# Editing a nanobody against a Colwellia response regulator

The target is a response regulator receiver protein from Colwellia: MIKVMLVDDSPVILSVIESIIRTEVKHDIELLPFLDPSLAKEKFLNISPDFVITDIDMPNVSGFELIEYIKSVASIPILAMSGSSFDDNCTDTILHCSTLYGADHKILKSELSEKFSELVTEIITTL

The starting nanobody, numbered sequentially along its chain: EVQLVESGGGLVQAGGSLRLSCVASGIDLSLYEMAWYRQPPGNERDWVATIFLEWTVYADSVKGRFTVSRDNAKNTLYLQMNSLEPEDTATYYCWDHDHRIWGQGTLVTVSS

The two are predicted to dock like this:
């Protein structure tokens, strides 16, 4: 059983990813969805997930903060999600760009139906 | 500049139907996660339905009665509300999740 922490403040994205995992990913996955990145951060060490999927478009740079925290305390894969180009998320500072490029994998939300299951399967097989 | 303008609210008797519209400008709404929220009198704003690409998701309280859709040619988001109940009385808002922009709202009153 592979533990996957999923963080996104969008109910539709959590629902879509759960559905894709259930129907298209062959591995046994325990999906742990979080609408609140602060709660995900608080629970991270207790859950000890094998893999994290997180939105980076959440308010107050909370997706970038979560990635930075996880990288500081664990060596697990991180898949970043965005509704827009990742270059658009670098409009603020070099620190934000550096944090984004610290994620091991990236996916656009518009690509979920075409690419998500294959990407997640690839990540899981290299754990 | 992104703008969202709702319309279609009004007074309707219980059991009736209404269709709300939200016209977007400054964006192509087909690319973004769009939602309907509602604020009952004296209460907090509650999530109703979301559409993103081919996916739709609904709050339990409206599932089976409400349908969210869009017309890409008109850059317009719709909420079809059937079997309306007095508890559906609220100001309804269009929300662009990606840009964090609200519309002005349209009032729906369901009389018993």
């Amino acid at each position: 059983m592979i533990k996957v922490m999923l963080v996104d403040d969008s109910p539709v994205i959590l629902s879509v990813i759960e559905s894709i995992i259930r129907t298209e990913v062959k591995h046994d996955i325990e999906l742990l969805p979080f609408l609140d990145p602060s709660l995900a951060k608080e629970k991270f060490l207790n859950i000890s997930p094998d893999f994290v999927i997180t939105d980076i478009d959440m308010p107050n740079v909370s997706g970038f903060e979560l990635i930075e925290y996880i990288k500081s305390v664990a060596s697990i894969p991180i898949l970043a999600m965005s509704g827009s180009s990742f270059d658009d998320n670098c409009t603020d500072t070099i620190l934000h760009c550096s944090t984004l490029y610290g994620a091991d994998h990236k996916i656009l939300k518009s690509e979920l139906s075409e690419k998500f299951s294959e990407l997640v399967t690839e990540i899981i097989t290299t754990l | 500049e992104v703008q969202l303008v709702e319309s279609g609210g009004g007074l309707v008797q219980a059991g009736g139907s209404l269709r709300l519209s939200c016209v977007a400008s400054g964006i192509d709404l087909s690319l973004y996660e769009m939602a309907w929220y509602r604020q009952p009198p004296g209460n907090e704003r509650d999530w109703v339905a979301t559409i993103f690409l081919e996916w739709t998701v609904y709050a339990d309280s409206v599932k089976g009665r409400f349908t969210v859709s869009r017309d890409n040619a008109k850059n317009t988001l719709y909420l079809q509300m059937n079997s309306l109940e007095p508890e559906d009385t609220a100001t309804y808002y269009c929300w662009d999740h990606d840009h964090r922009i609200w519309g002005q709202g349209t009032l729906v009153t369901v009389s018993s």

Every structure here is predicted, and every binding outcome is computed from those structures rather than measured.

## D98L

The binder's D98, in CDR3, sits close to the target's D57, which is also negative. True or false: D98L is predicted to bind less tightly than the starting design.

False; it is predicted to bind more tightly and becomes the parent for further edits. L98 packs against target D57 and G83, and binder F52 gains target L112, though binder E33 and R100 lose some contact. In this setting, relieving charge repulsion probably helps.

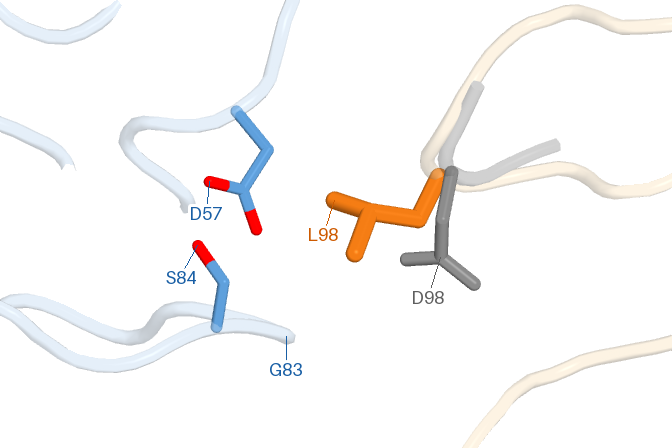
D98L beside target D57, G83 and S84, with the old side chain gray, the new one orange and target residues blue. Here and below, any dashes link polar atoms that lie close in one sampled model; the text counts only contacts that most of the models share.

## L31F, Y32G, V57A and R100Q

In the parent, L31 and Y32 graze target S110 and G83, V57 rests on target V12, and R100 forms a salt bridge with target D9 and lies against P59. How do these edits alter predicted recognition?

It worsens sharply, and the parent stays. No reliable pose emerges. Lost charge pairing and smaller side chains could both contribute, but the edits cannot be separated.

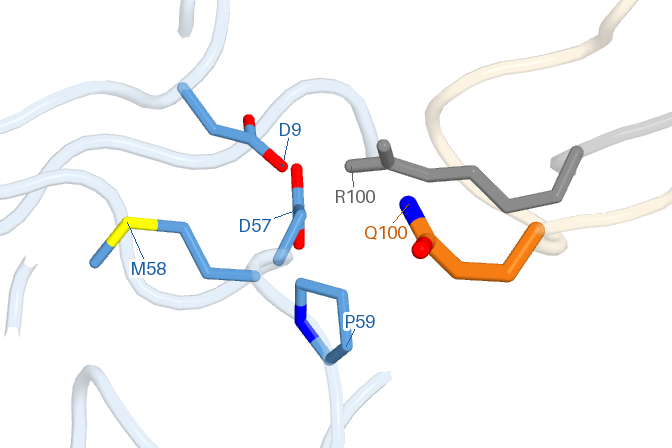
R100Q near target D9, D57, M58 and P59.

## F52Y

The binder's F52, in CDR2, packs against target I13, K109 and L112. How does adding a hydroxyl with F52Y change predicted affinity?

It lowers it, so phenylalanine stays. Y52 trades target L112 for V12. Despite gains elsewhere, including a hydrogen bond from binder E54 to target S113, binder W55 loses target I20 and S113. The hydroxyl may fit poorly in this largely nonpolar site, shifting its neighbours.

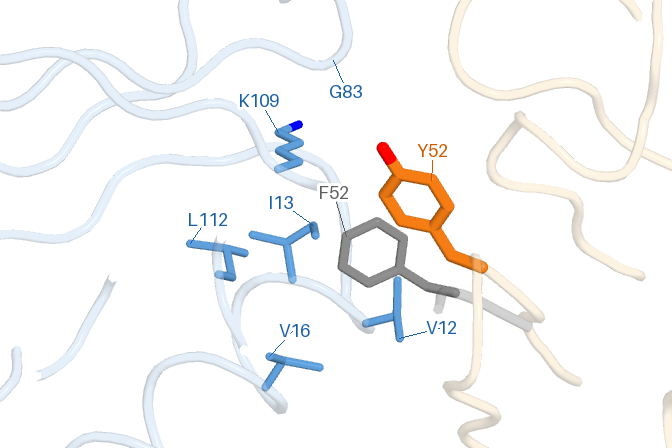
F52Y among target V12, I13, V16, G83, K109 and L112.

## L53T

Next along CDR2, L53 lies against target S110. Does L53T strengthen the modelled hold on the target?

No, predicted binding gets much weaker, with no dependable pose, and the edit is dropped. Threonine is shorter, polar and branched near the backbone, so it may lose packing or reshape the loop.

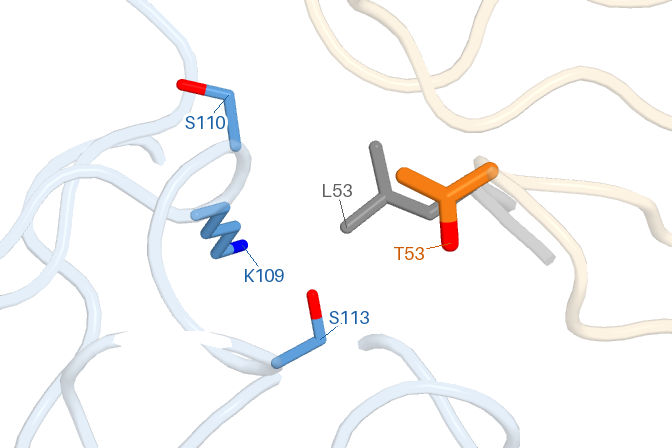
L53T overlaid on the parent's pose, near target K109, S110 and S113.

## L31H, E33H, T50L and L53S

Binder L31 brushes target S110, and L53 packs against it. Binder E33 hydrogen-bonds to target S10, while T50 touches target V12. Suppose all four edits were introduced: what would happen to binding?

It is predicted to weaken greatly, and the parent remains. The complex cannot be modelled with confidence. L53S echoes the previous small, polar replacement, though any of these edits could share the blame.

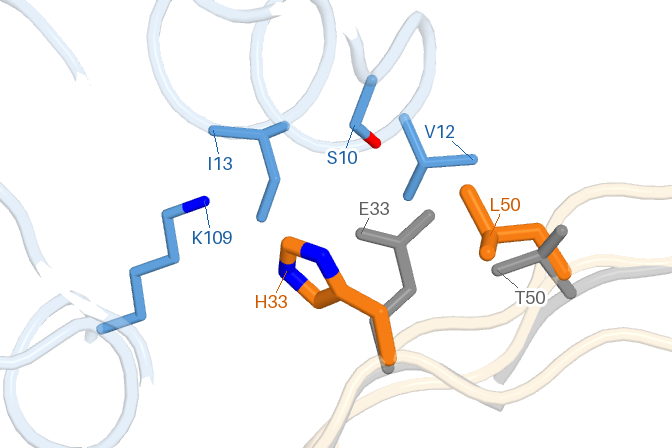
E33H and T50L overlaid on the parent's pose, near target S10, V12, I13 and K109.

## E33D, E54N, W55Y and L98E

The parent's E33 bonds to target S10, E54 skims S113, W55 covers V16, I20 and S113, and L98 meets D57 and G83. True or false: this design is predicted to bind less tightly than the parent.

True, by a wide margin, so it is discarded. No trustworthy pose shows why, but the shorter D33 may fall short of target S10, and tyrosine offers less surface than tryptophan.

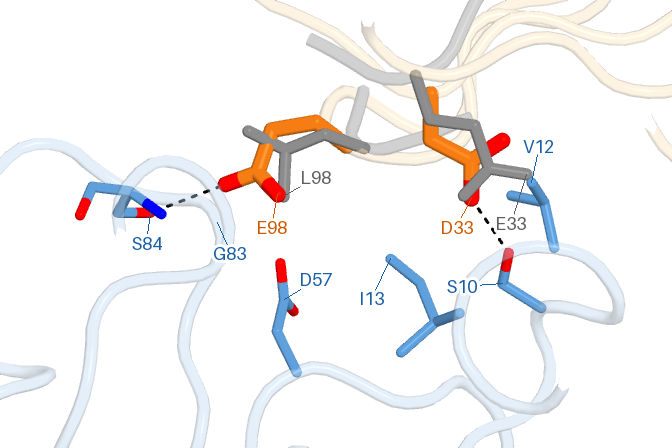
L98E and E33D near target S10, V12, I13, D57, G83 and S84.

## V57F, H97R and R100K

Binder V57 touches target V12. In CDR3, H97 hydrogen-bonds to target D9 and packs against D9 and S10, while R100 pairs with D9 and touches P59. How do these edits alter predicted recognition?

It improves, making this the new parent. F57 spreads over target V12, S15 and V16. R97 forms a salt bridge with target D9, bonds to its backbone and rests on S10, while K100 makes no lasting contact. Broader helix coverage and a relocated salt bridge plausibly help, though neither is tested alone.

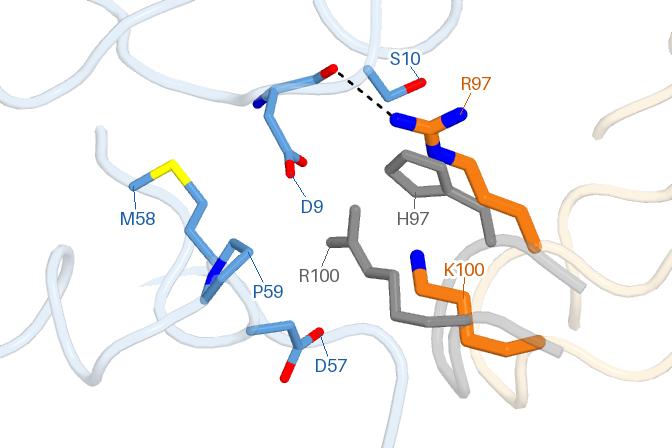
H97R and R100K beside target D9, S10, D57, M58 and P59.

## Y32W, F52N, E54M and W55M

Binder Y32 and E54 only brush the target. F52 now packs against target I13, V16, K109 and L112, and W55 against V16, I20 and S113. How does this set change predicted affinity?

It lowers it steeply, and the parent is kept. No convincing pose is found. Removing both CDR2 aromatic rings from a nonpolar surface is a likely cause, though unproven.

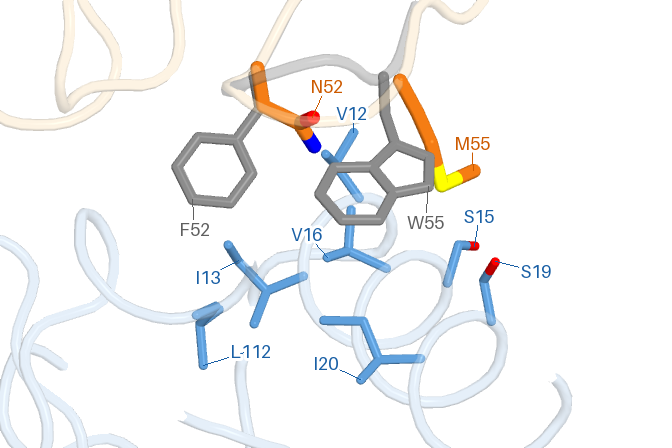
F52N and W55M overlaid on the parent's pose, near target V12, I13, S15, V16, S19, I20 and L112.

## E54K

The binder's E54 makes glancing contact with target S113. Does reversing its charge with E54K strengthen the modelled hold?

No, predicted binding stays roughly where it was, and the parent is unchanged. K54 has no steady target contact, which suggests that charge matters little at this edge.

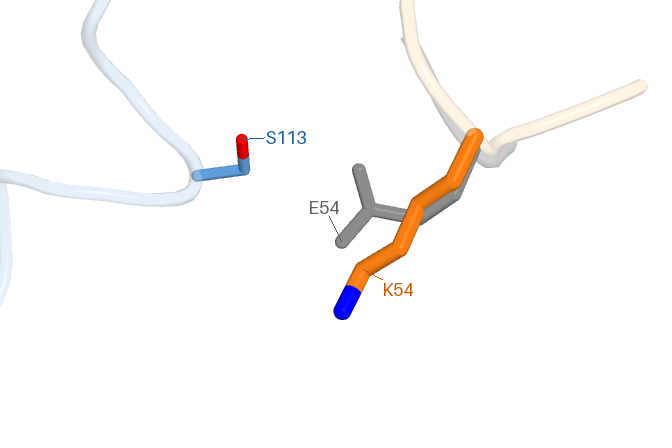
E54K near target S113.

## F57H, R97H and L98D

The parent's F57 covers target V12, S15 and V16, R97 engages D9 and S10, and L98 touches D57 and G83. Suppose these three edits were made: what would happen to binding?

It is expected to weaken severely, so none is kept, and the pose is too uncertain to read. Histidine is more polar than phenylalanine and, being mostly neutral, is a poor substitute for arginine's charge. The share due to L98D is unknown.

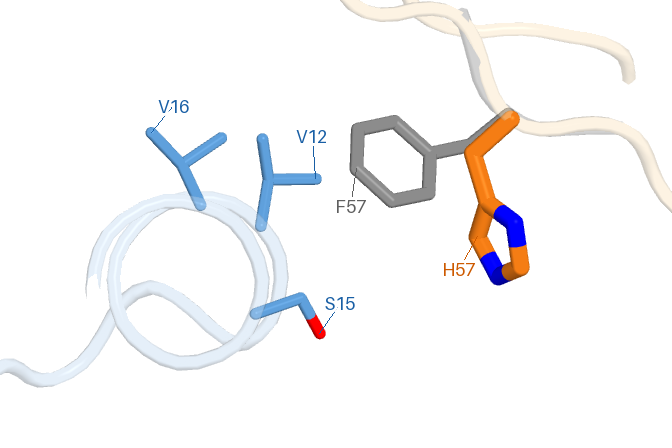
F57H overlaid on the parent's pose, near target V12, S15 and V16.

## L31Y, F57Q and R97H

Binder L31 now packs against target S110, F57 spans V12, S15 and V16, and R97 pairs with D9. True or false: this design is predicted to bind less tightly than the parent.

True, far less tightly, and it is set aside. Y31 only grazes target S110, Q57 keeps just V12, and binder F52 loses V16. H97 hydrogen-bonds to target D9 while binder K100 takes over the salt bridge. Since charge pairing survives, thinner helix packing may be the larger cost.

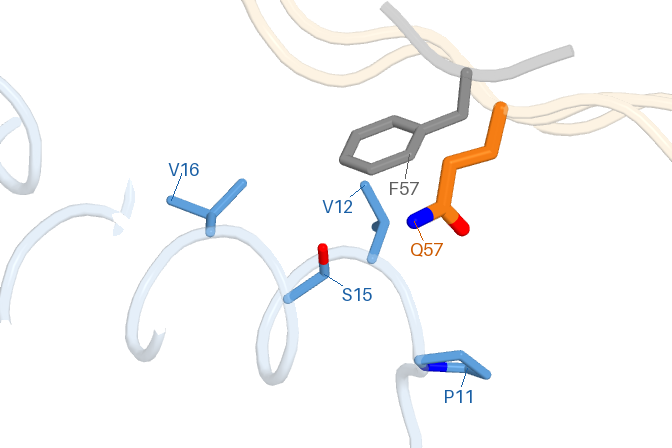
F57Q beside target P11, V12, S15 and V16.

## L98I

Binder L98 rests against target D57 and G83. How does swapping it for its isomer, L98I, alter predicted recognition?

It worsens greatly, so leucine stays. I98 keeps target G83 but loses D57, while binder F52 gains V12. These modest changes hardly explain the drop; branching near the backbone may suit this loop poorly.

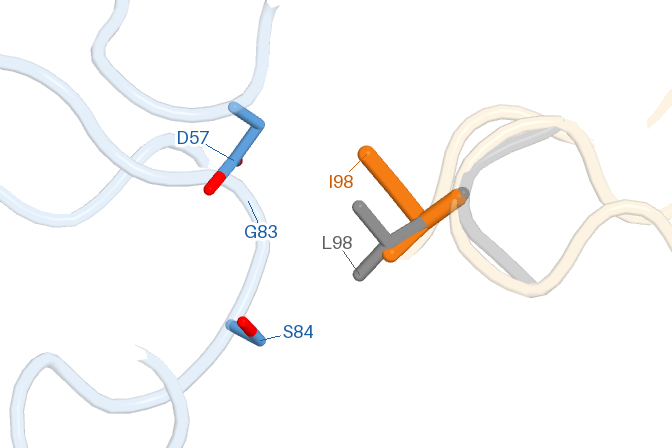
L98I beside target D57, G83 and S84.

## F52S, L53I and R97T

The parent's F52 sits among target I13, V16, K109 and L112, L53 touches S110, and R97 engages D9 and S10. How do these edits change predicted affinity?

They lower it drastically and are not kept. No pose is credible. Losing both an aromatic ring and a positive charge could explain this, with the effect of L53I unresolved.

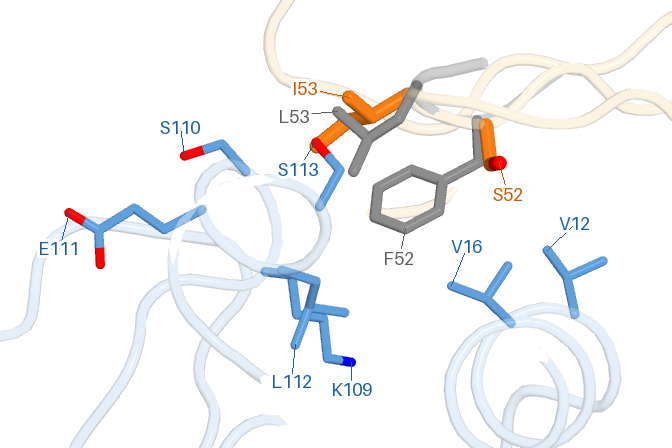
F52S and L53I overlaid on the parent's pose, near target V12, V16 and K109 through S113.

## T50D, L53V and R97T

Binder T50 contacts target V12, L53 contacts S110, and R97 pairs with D9. Does this combination strengthen the modelled hold?

No, predicted binding gets far weaker, and the parent stands. Without a reliable pose the causes are conjecture: aspartate puts charge beside a nonpolar valine, V53 has less reach, and threonine cannot form a salt bridge.

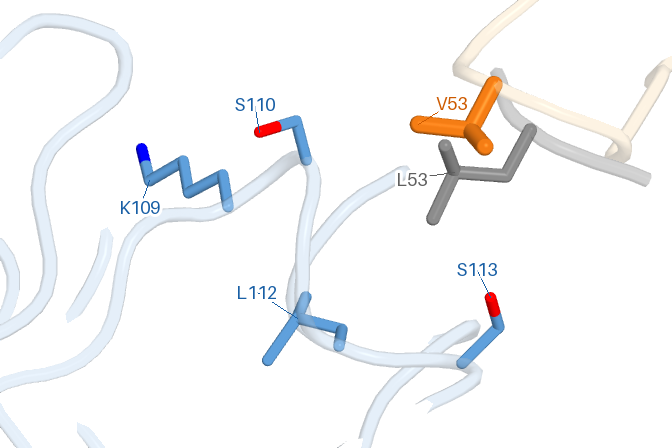
L53V near target K109, S110, L112 and S113.

## M34I, E54K, T56L and L98D

Binder M34 and T56 make no steady target contact, E54 skims target S113, and L98 packs against target D57 and G83. Suppose these edits were introduced: what would happen to binding?

It is predicted to improve, and this design becomes the parent. I34, K54 and L56 make no lasting target contact, and binder F52 gains target V12. D98 touches only target G83, without its earlier close approach to target D57.

The contacts do not explain the gain, and E54K alone made little difference. Indirect effects on loop shape are possible. Aspartate's return also suggests that the preference at 98 depends on the surrounding residues.

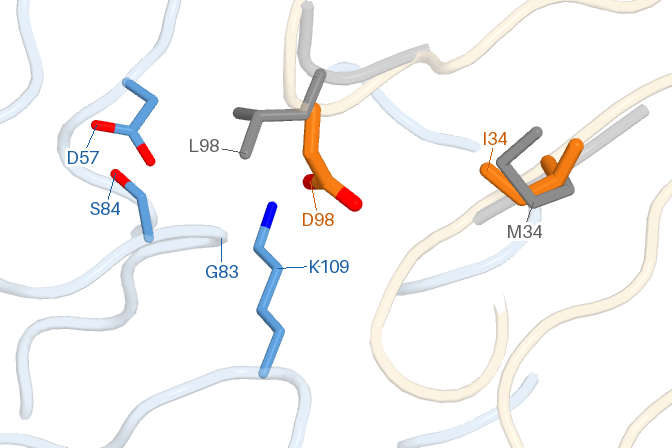
L98D and M34I with target D57, G83, S84 and K109.

## Y32N, E33N, W55T and R97N

In this parent, Y32 brushes target G83, E33 meets S10 and V12, W55 covers V16, I20 and S113, and R97 engages D9 and S10. True or false: these edits are predicted to loosen binding.

True, and greatly, so they are dropped. The design has no dependable pose. Small neutral side chains probably cannot replace this mix of aromatic packing and charged contacts.

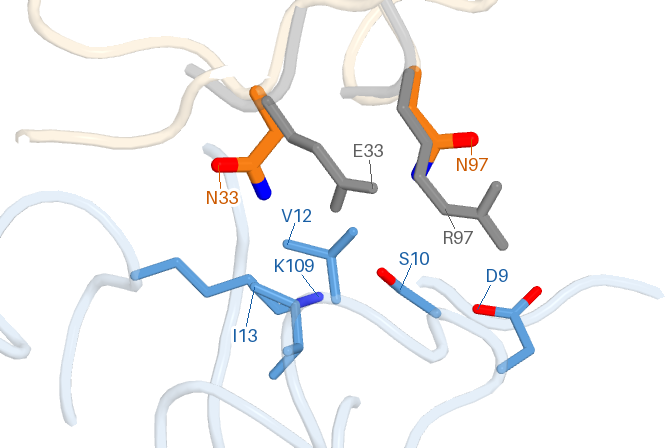
E33N and R97N overlaid on the parent's pose, near target D9, S10, V12, I13 and K109.

## F52I

Binder F52 now touches target V12, I13, V16, K109 and L112. How does F52I alter predicted recognition?

It worsens sharply, leaving no convincing pose, and phenylalanine is retained. Isoleucine is also nonpolar, so hydrophobicity alone seems insufficient. Taken with F52Y, this suggests a site that favors a flat ring without a polar tip.

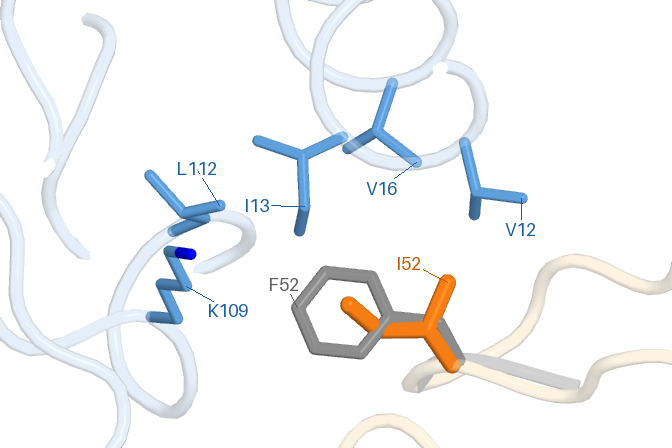
F52I among target V12, I13, V16, K109 and L112.

## L31K, W55F, F57V and R97K

Binder L31 touches target S110, W55 and F57 cover the helix around target V16, and R97 pairs with target D9. How does this set change predicted affinity?

It lowers it greatly, and the parent stays. K31 only grazes target S110, F55 keeps V16 but trades I20 and S113 for S19, and V57 reaches only V12. K97 forms salt bridges with target D9 and D55 but approaches the positive K109, while binder K100 pairs with target D57. The added salt bridges apparently cannot offset reduced packing and possible repulsion.

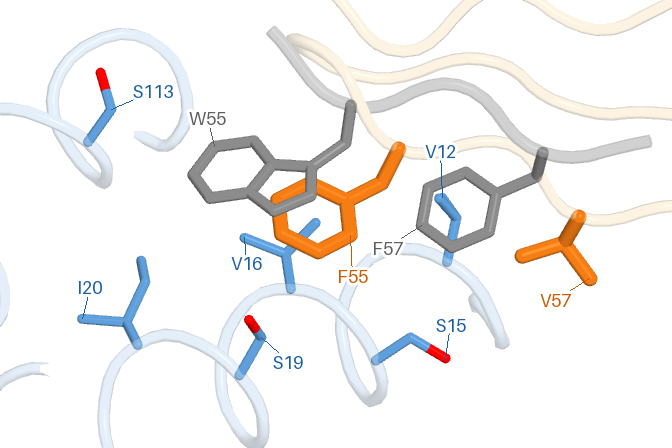
W55F and F57V beside target V12, S15, V16, S19, I20 and S113.

## The final design and the target's preferences

The best design comes from the M34I, E54K, T56L and L98D step, with a confidently modelled interface and far better predicted binding than the start. It carries M34I, E54K, T56L, V57F, H97R and R100K, with position 98 back at aspartate.

Its sequence is: EVQLVESGGGLVQAGGSLRLSCVASGIDLSLYEIAWYRQPPGNERDWVATIFLKWLFYADSVKGRFTVSRDNAKNTLYLQMNSLEPEDTATYYCWDRDHKIWGQGTLVTVSS

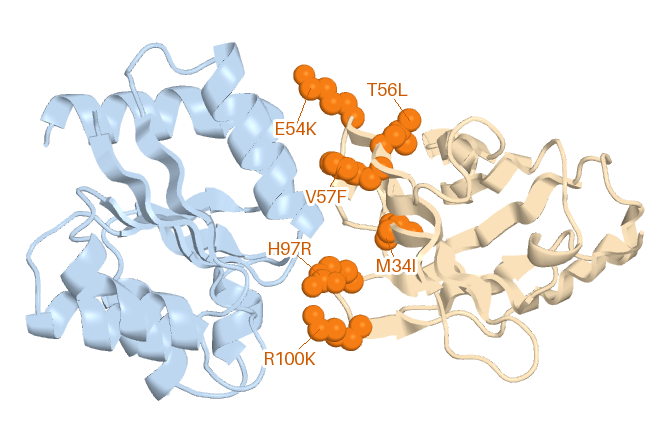
The whole final complex, with the target pale blue, the binder pale orange and side chains that differ from the start as orange spheres.

The predictions favor large aromatics over the target's helical patch of V12, I13, V16, I20 and L112. Phenylalanine at binder 52 has the most direct support, while W55 and F57 are supported by combined edits. They also favor arginine at binder 97, facing target D9. The best design retains E33 for its hydrogen bond to target S10, T50 against V12 and L31 against S110.

Leucine is favored at binder 53, where threonine alone is very costly. Position 54 accepts either charge, and 98 takes leucine or aspartate depending on context, but fares badly with isoleucine. Above all, the predictions argue against shrinking the CDR2 aromatics or making them more polar, even when salt bridges are gained elsewhere.